Binder design against an Alteromonas YfiR family protein

An arginine on a strand, close in sequence to a glutamate and a lysine, distinguished the otherwise largely helical site on the target, a YfiR family protein from Alteromonas. The binder was a 70-residue minibinder.

Target sequence: MIKLPNAYAVKIAWITVVYCLLCSQAFAELPKIDKLKAAYMYNFTKFITWQSNESVPIVFCIHRNDELLSFFDALVKSREKDKISLVVSDSKDASYCHMTYLSASDELADSQVRNSVLITENNEMIGIAPVFRFYTENQKLRFEIDVARADELNIKISAKLLQVARIK

Starting binder: NDDEDDETDKKLAKLMSELFVNRFKAENGDPDAEHDFEYDPDDDEVTVYIYASDGTYIYTGPLEELIIAA

Co-folded model of the target and the binder:
């Protein structure tokens, strides 16, 4: 049974609204679908076990989408206490990307993404299979996981995430 | 669409809600707070309800706001 909100919940909601308005002054508007993709991508980082023993931060690169890059960077920084060592970078400036997001319109050389956990919206835009692929079905955002590609990259994906994905 | 698709959508909403809800609970000093959610399949929207151990609501609203809030 869901309890109905009371006066205290209304006060908390008001504080949240004011806080959000202040934050929006510095950024261009990002579509709701892209905010949801950013949340999914953050979840992907939480449910991957890397076989690397290095203490180097996980480098998450976002290619040619400055609005999404800025939003995801802010999301990651707001979650510093989650104890994931994660750094967000533009793919052009990074010497190495553990994870890379490519939009449907992107073109990128194979050498830049060959060893990266690739997240795309279209199939194999560059001849390299993505580990995660966003797609829309019945106007709902969904994703597909290529477990064979994940195995090639020596990462383990939690069963909790696999349960909610389409397996390629 | 069939019942399996609806069940998958609910599991996804639950997973997304738990990840961001647990963070919010900890930041507001009540990691034992309870939560619930409602999923609207027509709009693909999730509404989250979080209430403290004493029954006081500490959040009611869309999951999207939890994702973008501190």
């Amino acid at each position: 049974m869901i309890k109905l909100p009371n006066a205290y919940a209304v006060k908390i909601a008001w504080i949240t609204v004011v806080y959000c308005l202040l934050c929006s002054q510095a950024f261009a508007e990002l579509p709701k679908i892209d905010k949801l993709k950013a949340a999914y991508m953050y979840n992907f980082t939480k449910f991957i076990t890397w076989q690397s023993n290095e203490s180097v931060p996980i480098v998450f690169c976002i290619h040619r989408n400055d609005e999404l890059l800025s939003f995801f960077d802010a999301l990651v920084k707001s979650r510093e206490k989650d104890k994931i060592s994660l750094v967000v970078s533009d793919s052009k400036d990074a010497s190495y990307c553990h994870m890379t997001y490519l939009s449907a319109s992107d073109e990128l050389a194979d050498s830049q993404v060959r060893n990266s956990v690739l997240i795309t919206e279209n199939n194999e835009m560059i001849g390299i299979a993505p580990v995660f692929r966003f797609y829309t079905e019945n106007q709902k955002l969904r994703f597909e996981i290529d477990v064979a590609r994940a195995d090639e990259l020596n990462i383990k994906i939690s069963a909790k995430l696999l349960q909610v994905a389409r397996i390629k | 669409n069939d019942d399996e698709d609806d069940e998958t959508d609910k599991k996804l909403a639950k997973l997304m809600s738990e990840l961001f809800v647990n963070r919010f609970k900890a930041e507001n000093g009540d990691p034992d707070a309870e939560h619930d959610f409602e999923y609207d399949p027509d709009d693909d929207e999730v509404t989250v309800y979080i209430y403290a151990s004493d029954g006081t609501y500490i959040y009611t609203g869309p999951l999207e706001e939890l994702i973008i809030a501190a």

All structures and binding effects here were computed, and only experiments could confirm them. Each variant was made from the working design, the best so far, and compared with it.

1. I67→V shortened a side chain in the binder's second helix. The starting design had no reliable pose, so I67 had no assignable partners. The variant was expected to be a weaker binder and was dropped. Its placement also stayed uncertain, leaving the loss unexplained.

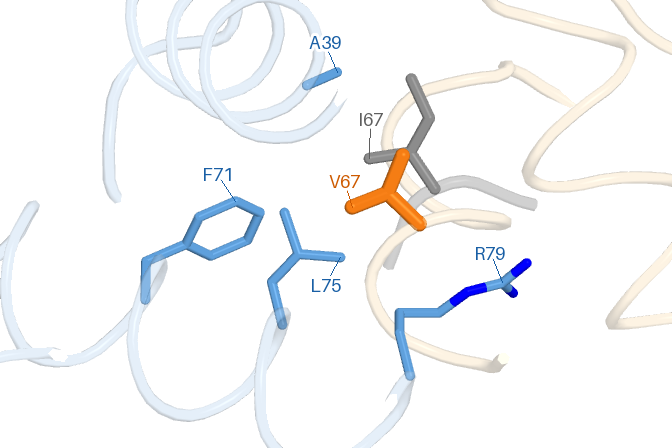
I67→V with target A39, F71, L75 and R79; close-ups show the old side chain in gray, the new one in orange and target residues in blue. The close-ups each come from a single predicted structure, whose polar contacts are dashed; only those that persist from model to model count as bonds in the text.

2. L15→T put a small polar residue in the first helix, replacing a leucine whose contacts were likewise unknown. The modelled interaction stayed about the same. No definite pose emerged, and L15 was retained.

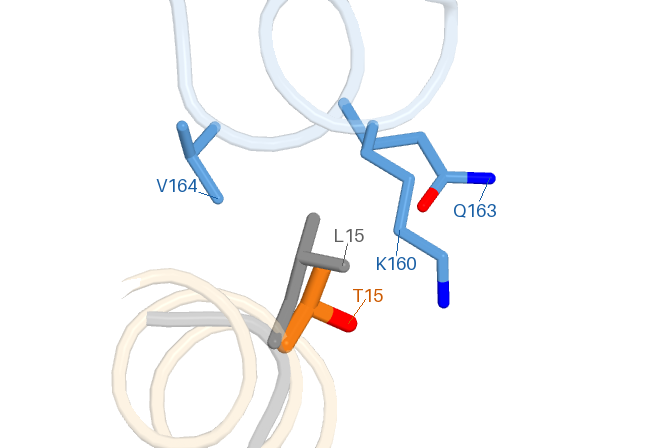
L15→T with target K160, Q163 and V164, the old binder superposed on the new pose.

3. E38→L exchanged a first-strand glutamate, also without assignable partners, for a hydrophobic residue. The edit was predicted to destabilize the complex and was set aside. With the binder still unplaced, contacts offered no reason.

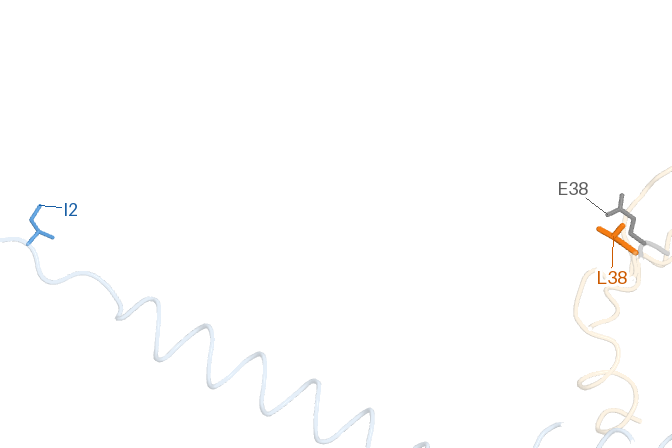
E38→L with target I2.

4. T8→R introduced a long, positive side chain into the first helix, where the threonine's contacts were undefined. The modelled interaction got much stronger, and this became the working design. The binder now took a definite pose, with R8 resting against target V164. Arginine's reach may have supplied an anchor that threonine could not.

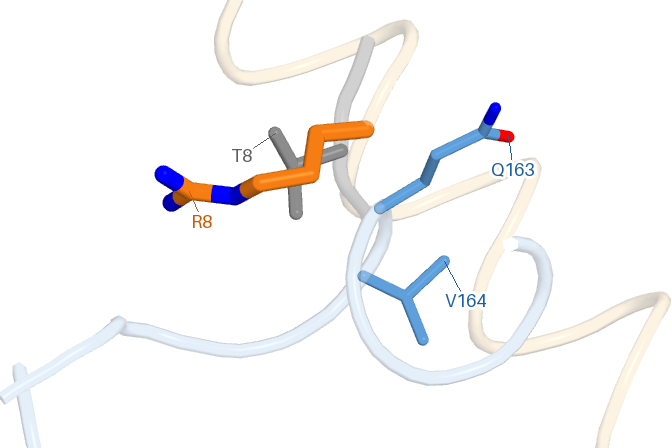
T8→R with target Q163 and V164.

5. F20→M replaced a first-helix ring that lay against target A39, Y42 and L75. The variant was expected to be a far weaker binder, so F20 stayed. The pose became uncertain, suggesting that flexible methionine could not substitute for a broad, rigid ring on this hydrophobic patch.

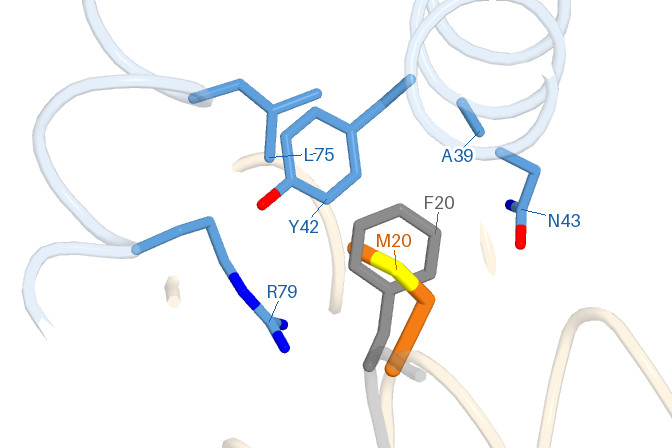
F20→M superposed on the earlier pose, with target A39, Y42, N43, L75 and R79.

6. D9→N neutralized a first-helix aspartate that formed salt bridges with target K140 and R142. The edit was predicted to stabilize the complex and was carried forward. N9 hydrogen-bonded to target R142 in a shifted pose. Binder L12 moved from target R142 and F143 to Y40, which binder M16 left, and binder L19 met target F47. The new packing may have outweighed both the lost salt bridges and the approach of binder D5 to the similarly charged target E137.

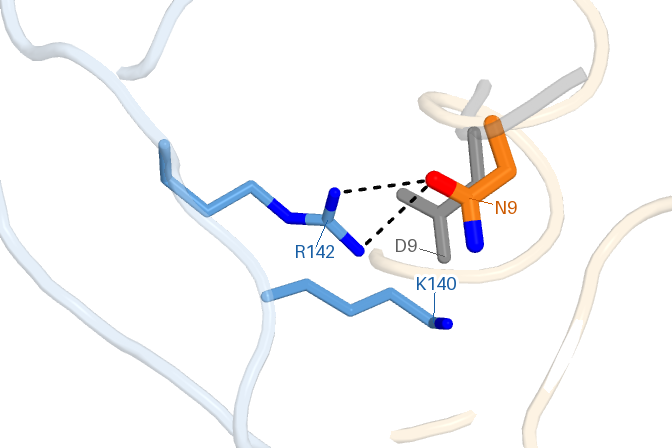
D9→N with target K140 and R142.

7. E64→P changed a second-helix glutamate that paired with target K32 and leaned on target L36. The modelled interaction got much weaker, and the edit was discarded. No dependable pose remained. Proline removed the charge and, lacking a backbone amide hydrogen, may also have disturbed the helix.

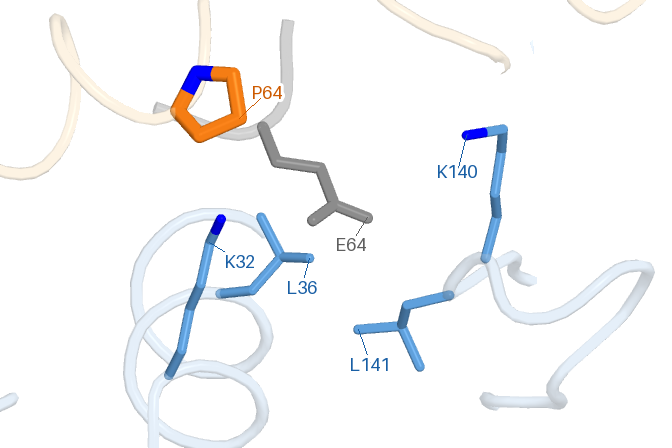
E64→P superposed on the earlier pose, with target K32, L36, K140 and L141.

8. R8→I put a branched hydrophobic residue in place of the arginine, which by then formed a salt bridge with target E137, touched target V164 and lay near the positive target R142. A large destabilization of the complex was predicted, and R8 was kept. The binder could no longer be placed reliably. Hydrophobic bulk apparently did not replace arginine's length and charge.

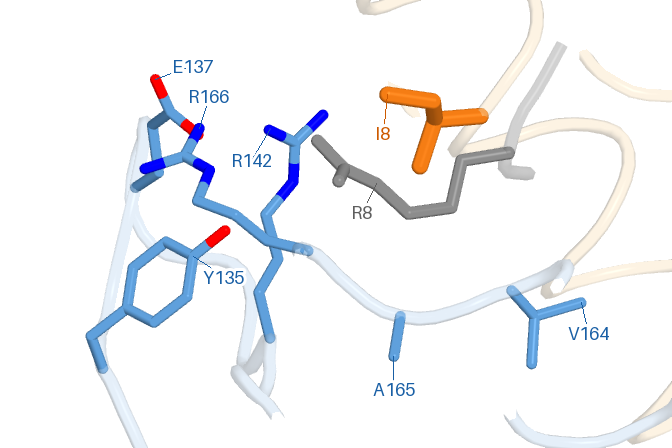
R8→I with target Y135, E137, R142, V164, A165 and R166.

9. K11→H replaced a first-helix lysine that rested on target Q163. The variant was expected to be a much weaker binder and was not kept. H11 found no lasting partner, and the pose shifted: binder M16 and F20 met target Y40, while target V164 gained binder M16 and lost binder R8. The shorter histidine probably could not hold the helix as lysine had.

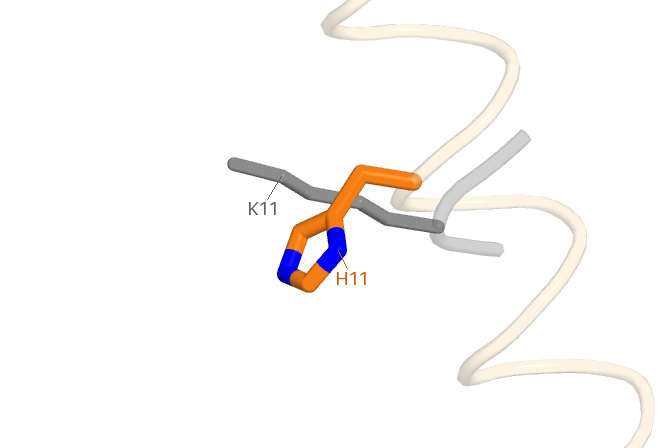
K11→H, the old binder superposed on the new pose, with no target residue near enough to draw.

10. I68→L moved the branch point of a second-helix residue that packed against target K35 and L36 and hydrogen-bonded through its backbone to target R79. The modelled interaction got far weaker, so I68 remained. Leucine kept both packing partners, but the backbone bonds from binder positions 68 and 69 to target R79 disappeared. Isoleucine's shape may have positioned the helix end for those bonds.

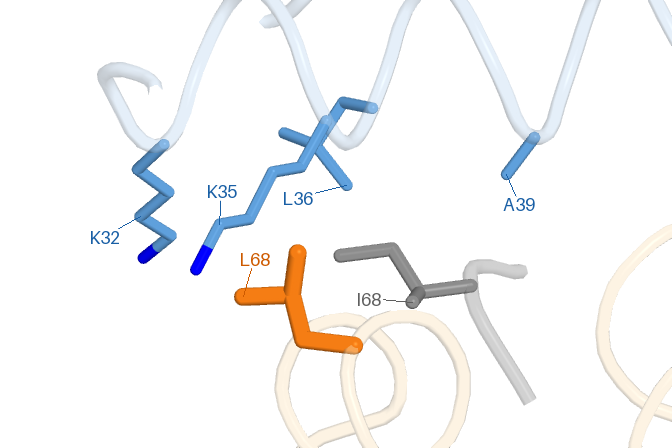
I68→L with target K32, K35, L36 and A39.

11. I67→W enlarged a side chain that now sat against target L36 and Y40. The edit was predicted to destabilize the complex greatly and was rejected. Tryptophan kept target L36 but exchanged Y40 for F71 and L75. Binder D44 reached target K140, while binder A69 lost its backbone bond to target R79. This position seemed to need a particular fit more than extra surface.

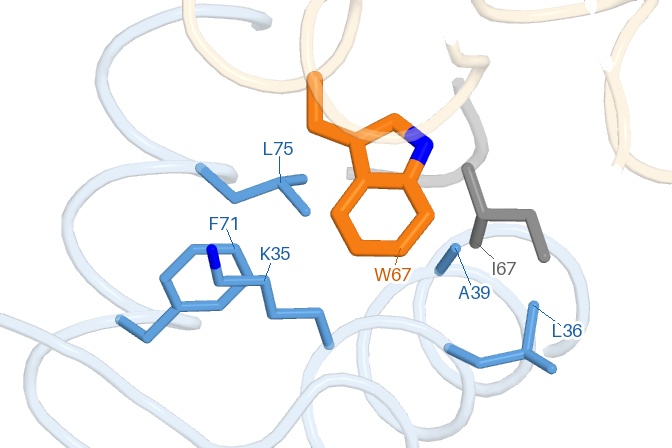
I67→W with target K35, L36, A39, F71 and L75, the old binder superposed on the new pose.

12. D36→S removed a negative charge from a first-strand position with no persistent target contact. The variant was expected to be a much stronger binder and became the working design. S36 had no regular partner either, but the pose shifted: binder D44 formed a salt bridge with target K140, and binder R8 packed against target R142 instead of V164. The benefit was presumably indirect, since contacts did not explain why the binder moved.

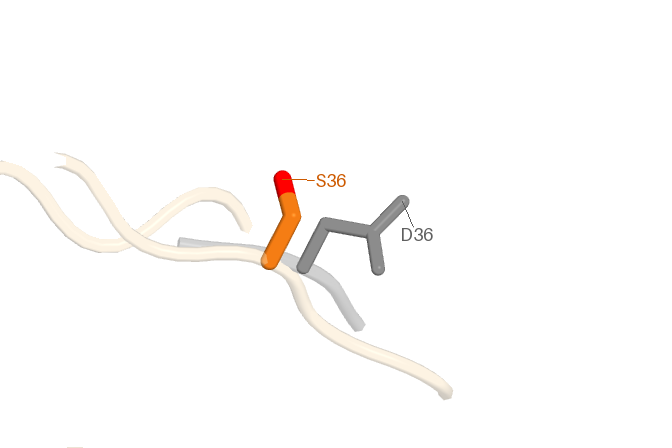
D36→S, the old binder superposed on the new pose, with no target residue in drawing range.

13. I67→V was tried in this new background, trimming a methyl group from the isoleucine that touched target L36 and Y40. The modelled interaction got much weaker, and I67 was retained. The pose lost its definition. Since both valine and tryptophan fared worse, isoleucine's intermediate size probably suited this surface.

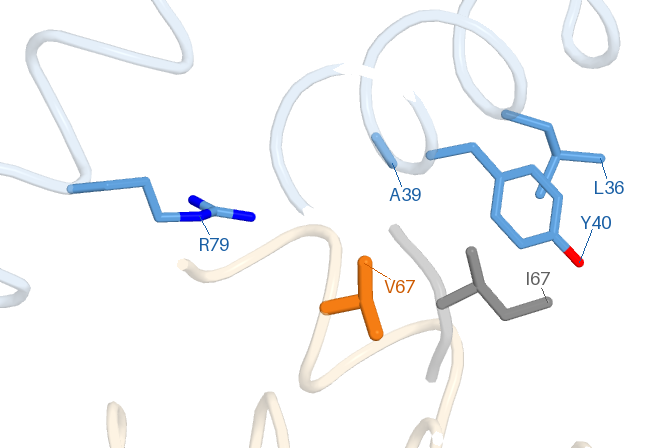
I67→V superposed on the earlier pose, with target L36, A39, Y40 and R79.

14. R8→S shortened the arginine that paired with target E137 and lay against target R142 despite their shared charge. The edit was predicted to destabilize the complex severely and was dropped. S8 made no sustained contact. As the pose shifted, binder L12 and M16 found new packing, but hydrogen bonds from binder D5 to target N138 and binder N9 to target R142 were lost. R8 may therefore have held its neighbours in position.

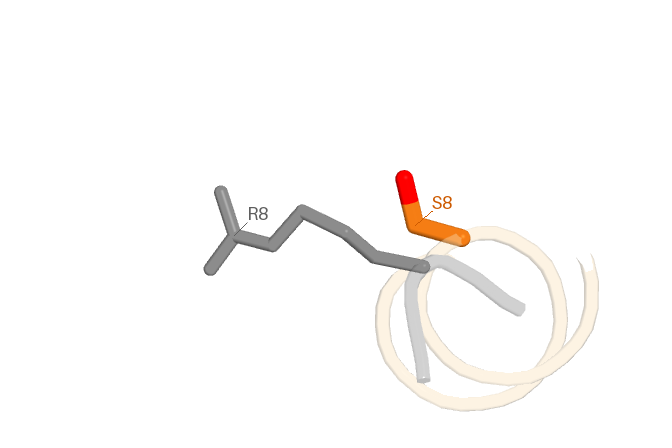
R8→S, the old binder superposed on the new pose, with no target residue close enough to show.

15. D43→T neutralized a loop residue that had no consistent partner on the target. Predicted binding was essentially unchanged, and D43 stayed. Threonine also made no lasting contact, which probably explained the indifference.

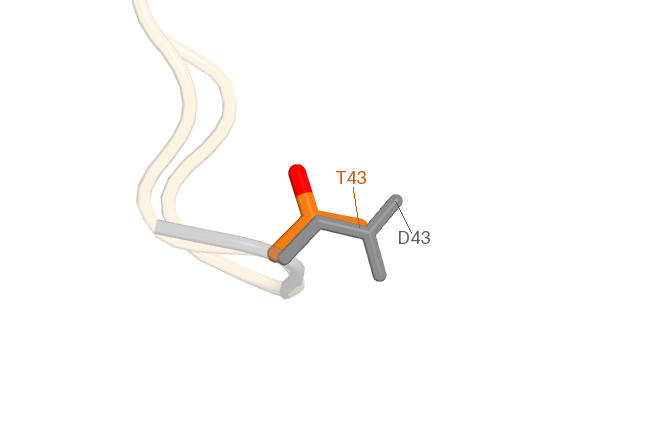
D43→T, with no target residue near enough to appear.

16. R8→T restored the starting residue in place of the arginine contacting target E137 and R142. A far weaker binder was expected, so the working design stood. T8 had no stable partner. The shifted pose gained some packing elsewhere, but binder L15 and E18 lost target K160, and binder D5 lost target N138. N9 and S36 evidently could not compensate for the missing arginine.

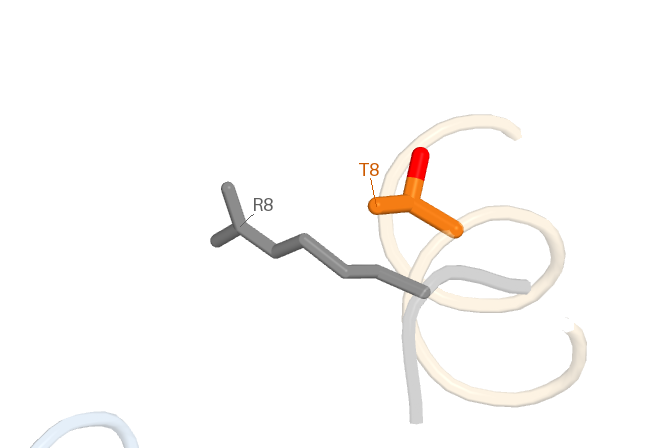
R8→T, the old binder superposed on the new pose, with no target residue within drawing distance.

17. R8→N substituted a neutral amide for the same arginine beside target E137 and R142. The modelled interaction got much weaker, and R8 was retained. N8 did not engage the target steadily, and the pose moved, losing the same neighbouring hydrogen bonds as with serine. Polarity without reach or positive charge appeared insufficient.

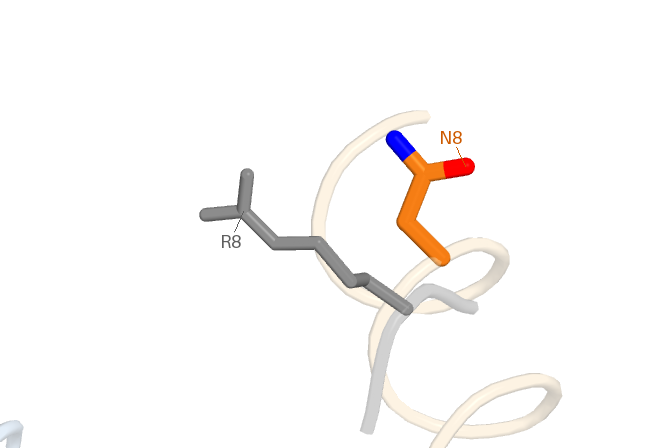
R8→N, the old binder superposed on the new pose, with no target residue close enough to draw.

The best design overall carried T8→R/D9→N/D36→S. It had a confidently modelled interface and was expected to be a much stronger binder than the start.

Final binder: NDDEDDERNKKLAKLMSELFVNRFKAENGDPDAEHSFEYDPDDDEVTVYIYASDGTYIYTGPLEELIIAA

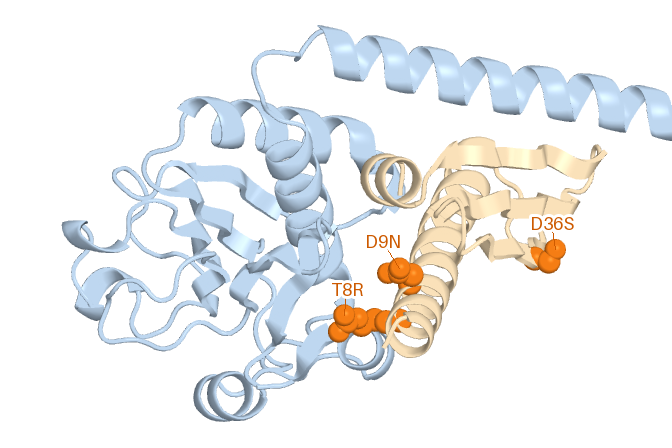
The final complex, with the target in pale blue, the binder in pale orange and the side chains changed by T8→R/D9→N/D36→S as orange spheres.

At the target's charged strands, the predictions favored a long, positive side chain at binder position 8 to pair with target E137; isoleucine, serine, threonine and asparagine all fared far worse than arginine. They preferred a neutral amide to an acid at binder position 9, facing target R142, and serine to aspartate at position 36, although that residue made no steady contact. Along the first helix, binder L12, L15 and L19 covered target Y40, F47 and V164, and binder E18 paired with target K160, though none of these was edited in a defined pose.

In the second helix, the predictions favored isoleucine at binder positions 67 and 68, around target L36, with the backbone bonded to target R79. They argued against shrinking or enlarging binder I67, rebranching I68 or placing proline at 64. They also favored keeping binder K11 over histidine and F20 over methionine, even though neither was a steady contact in the final pose.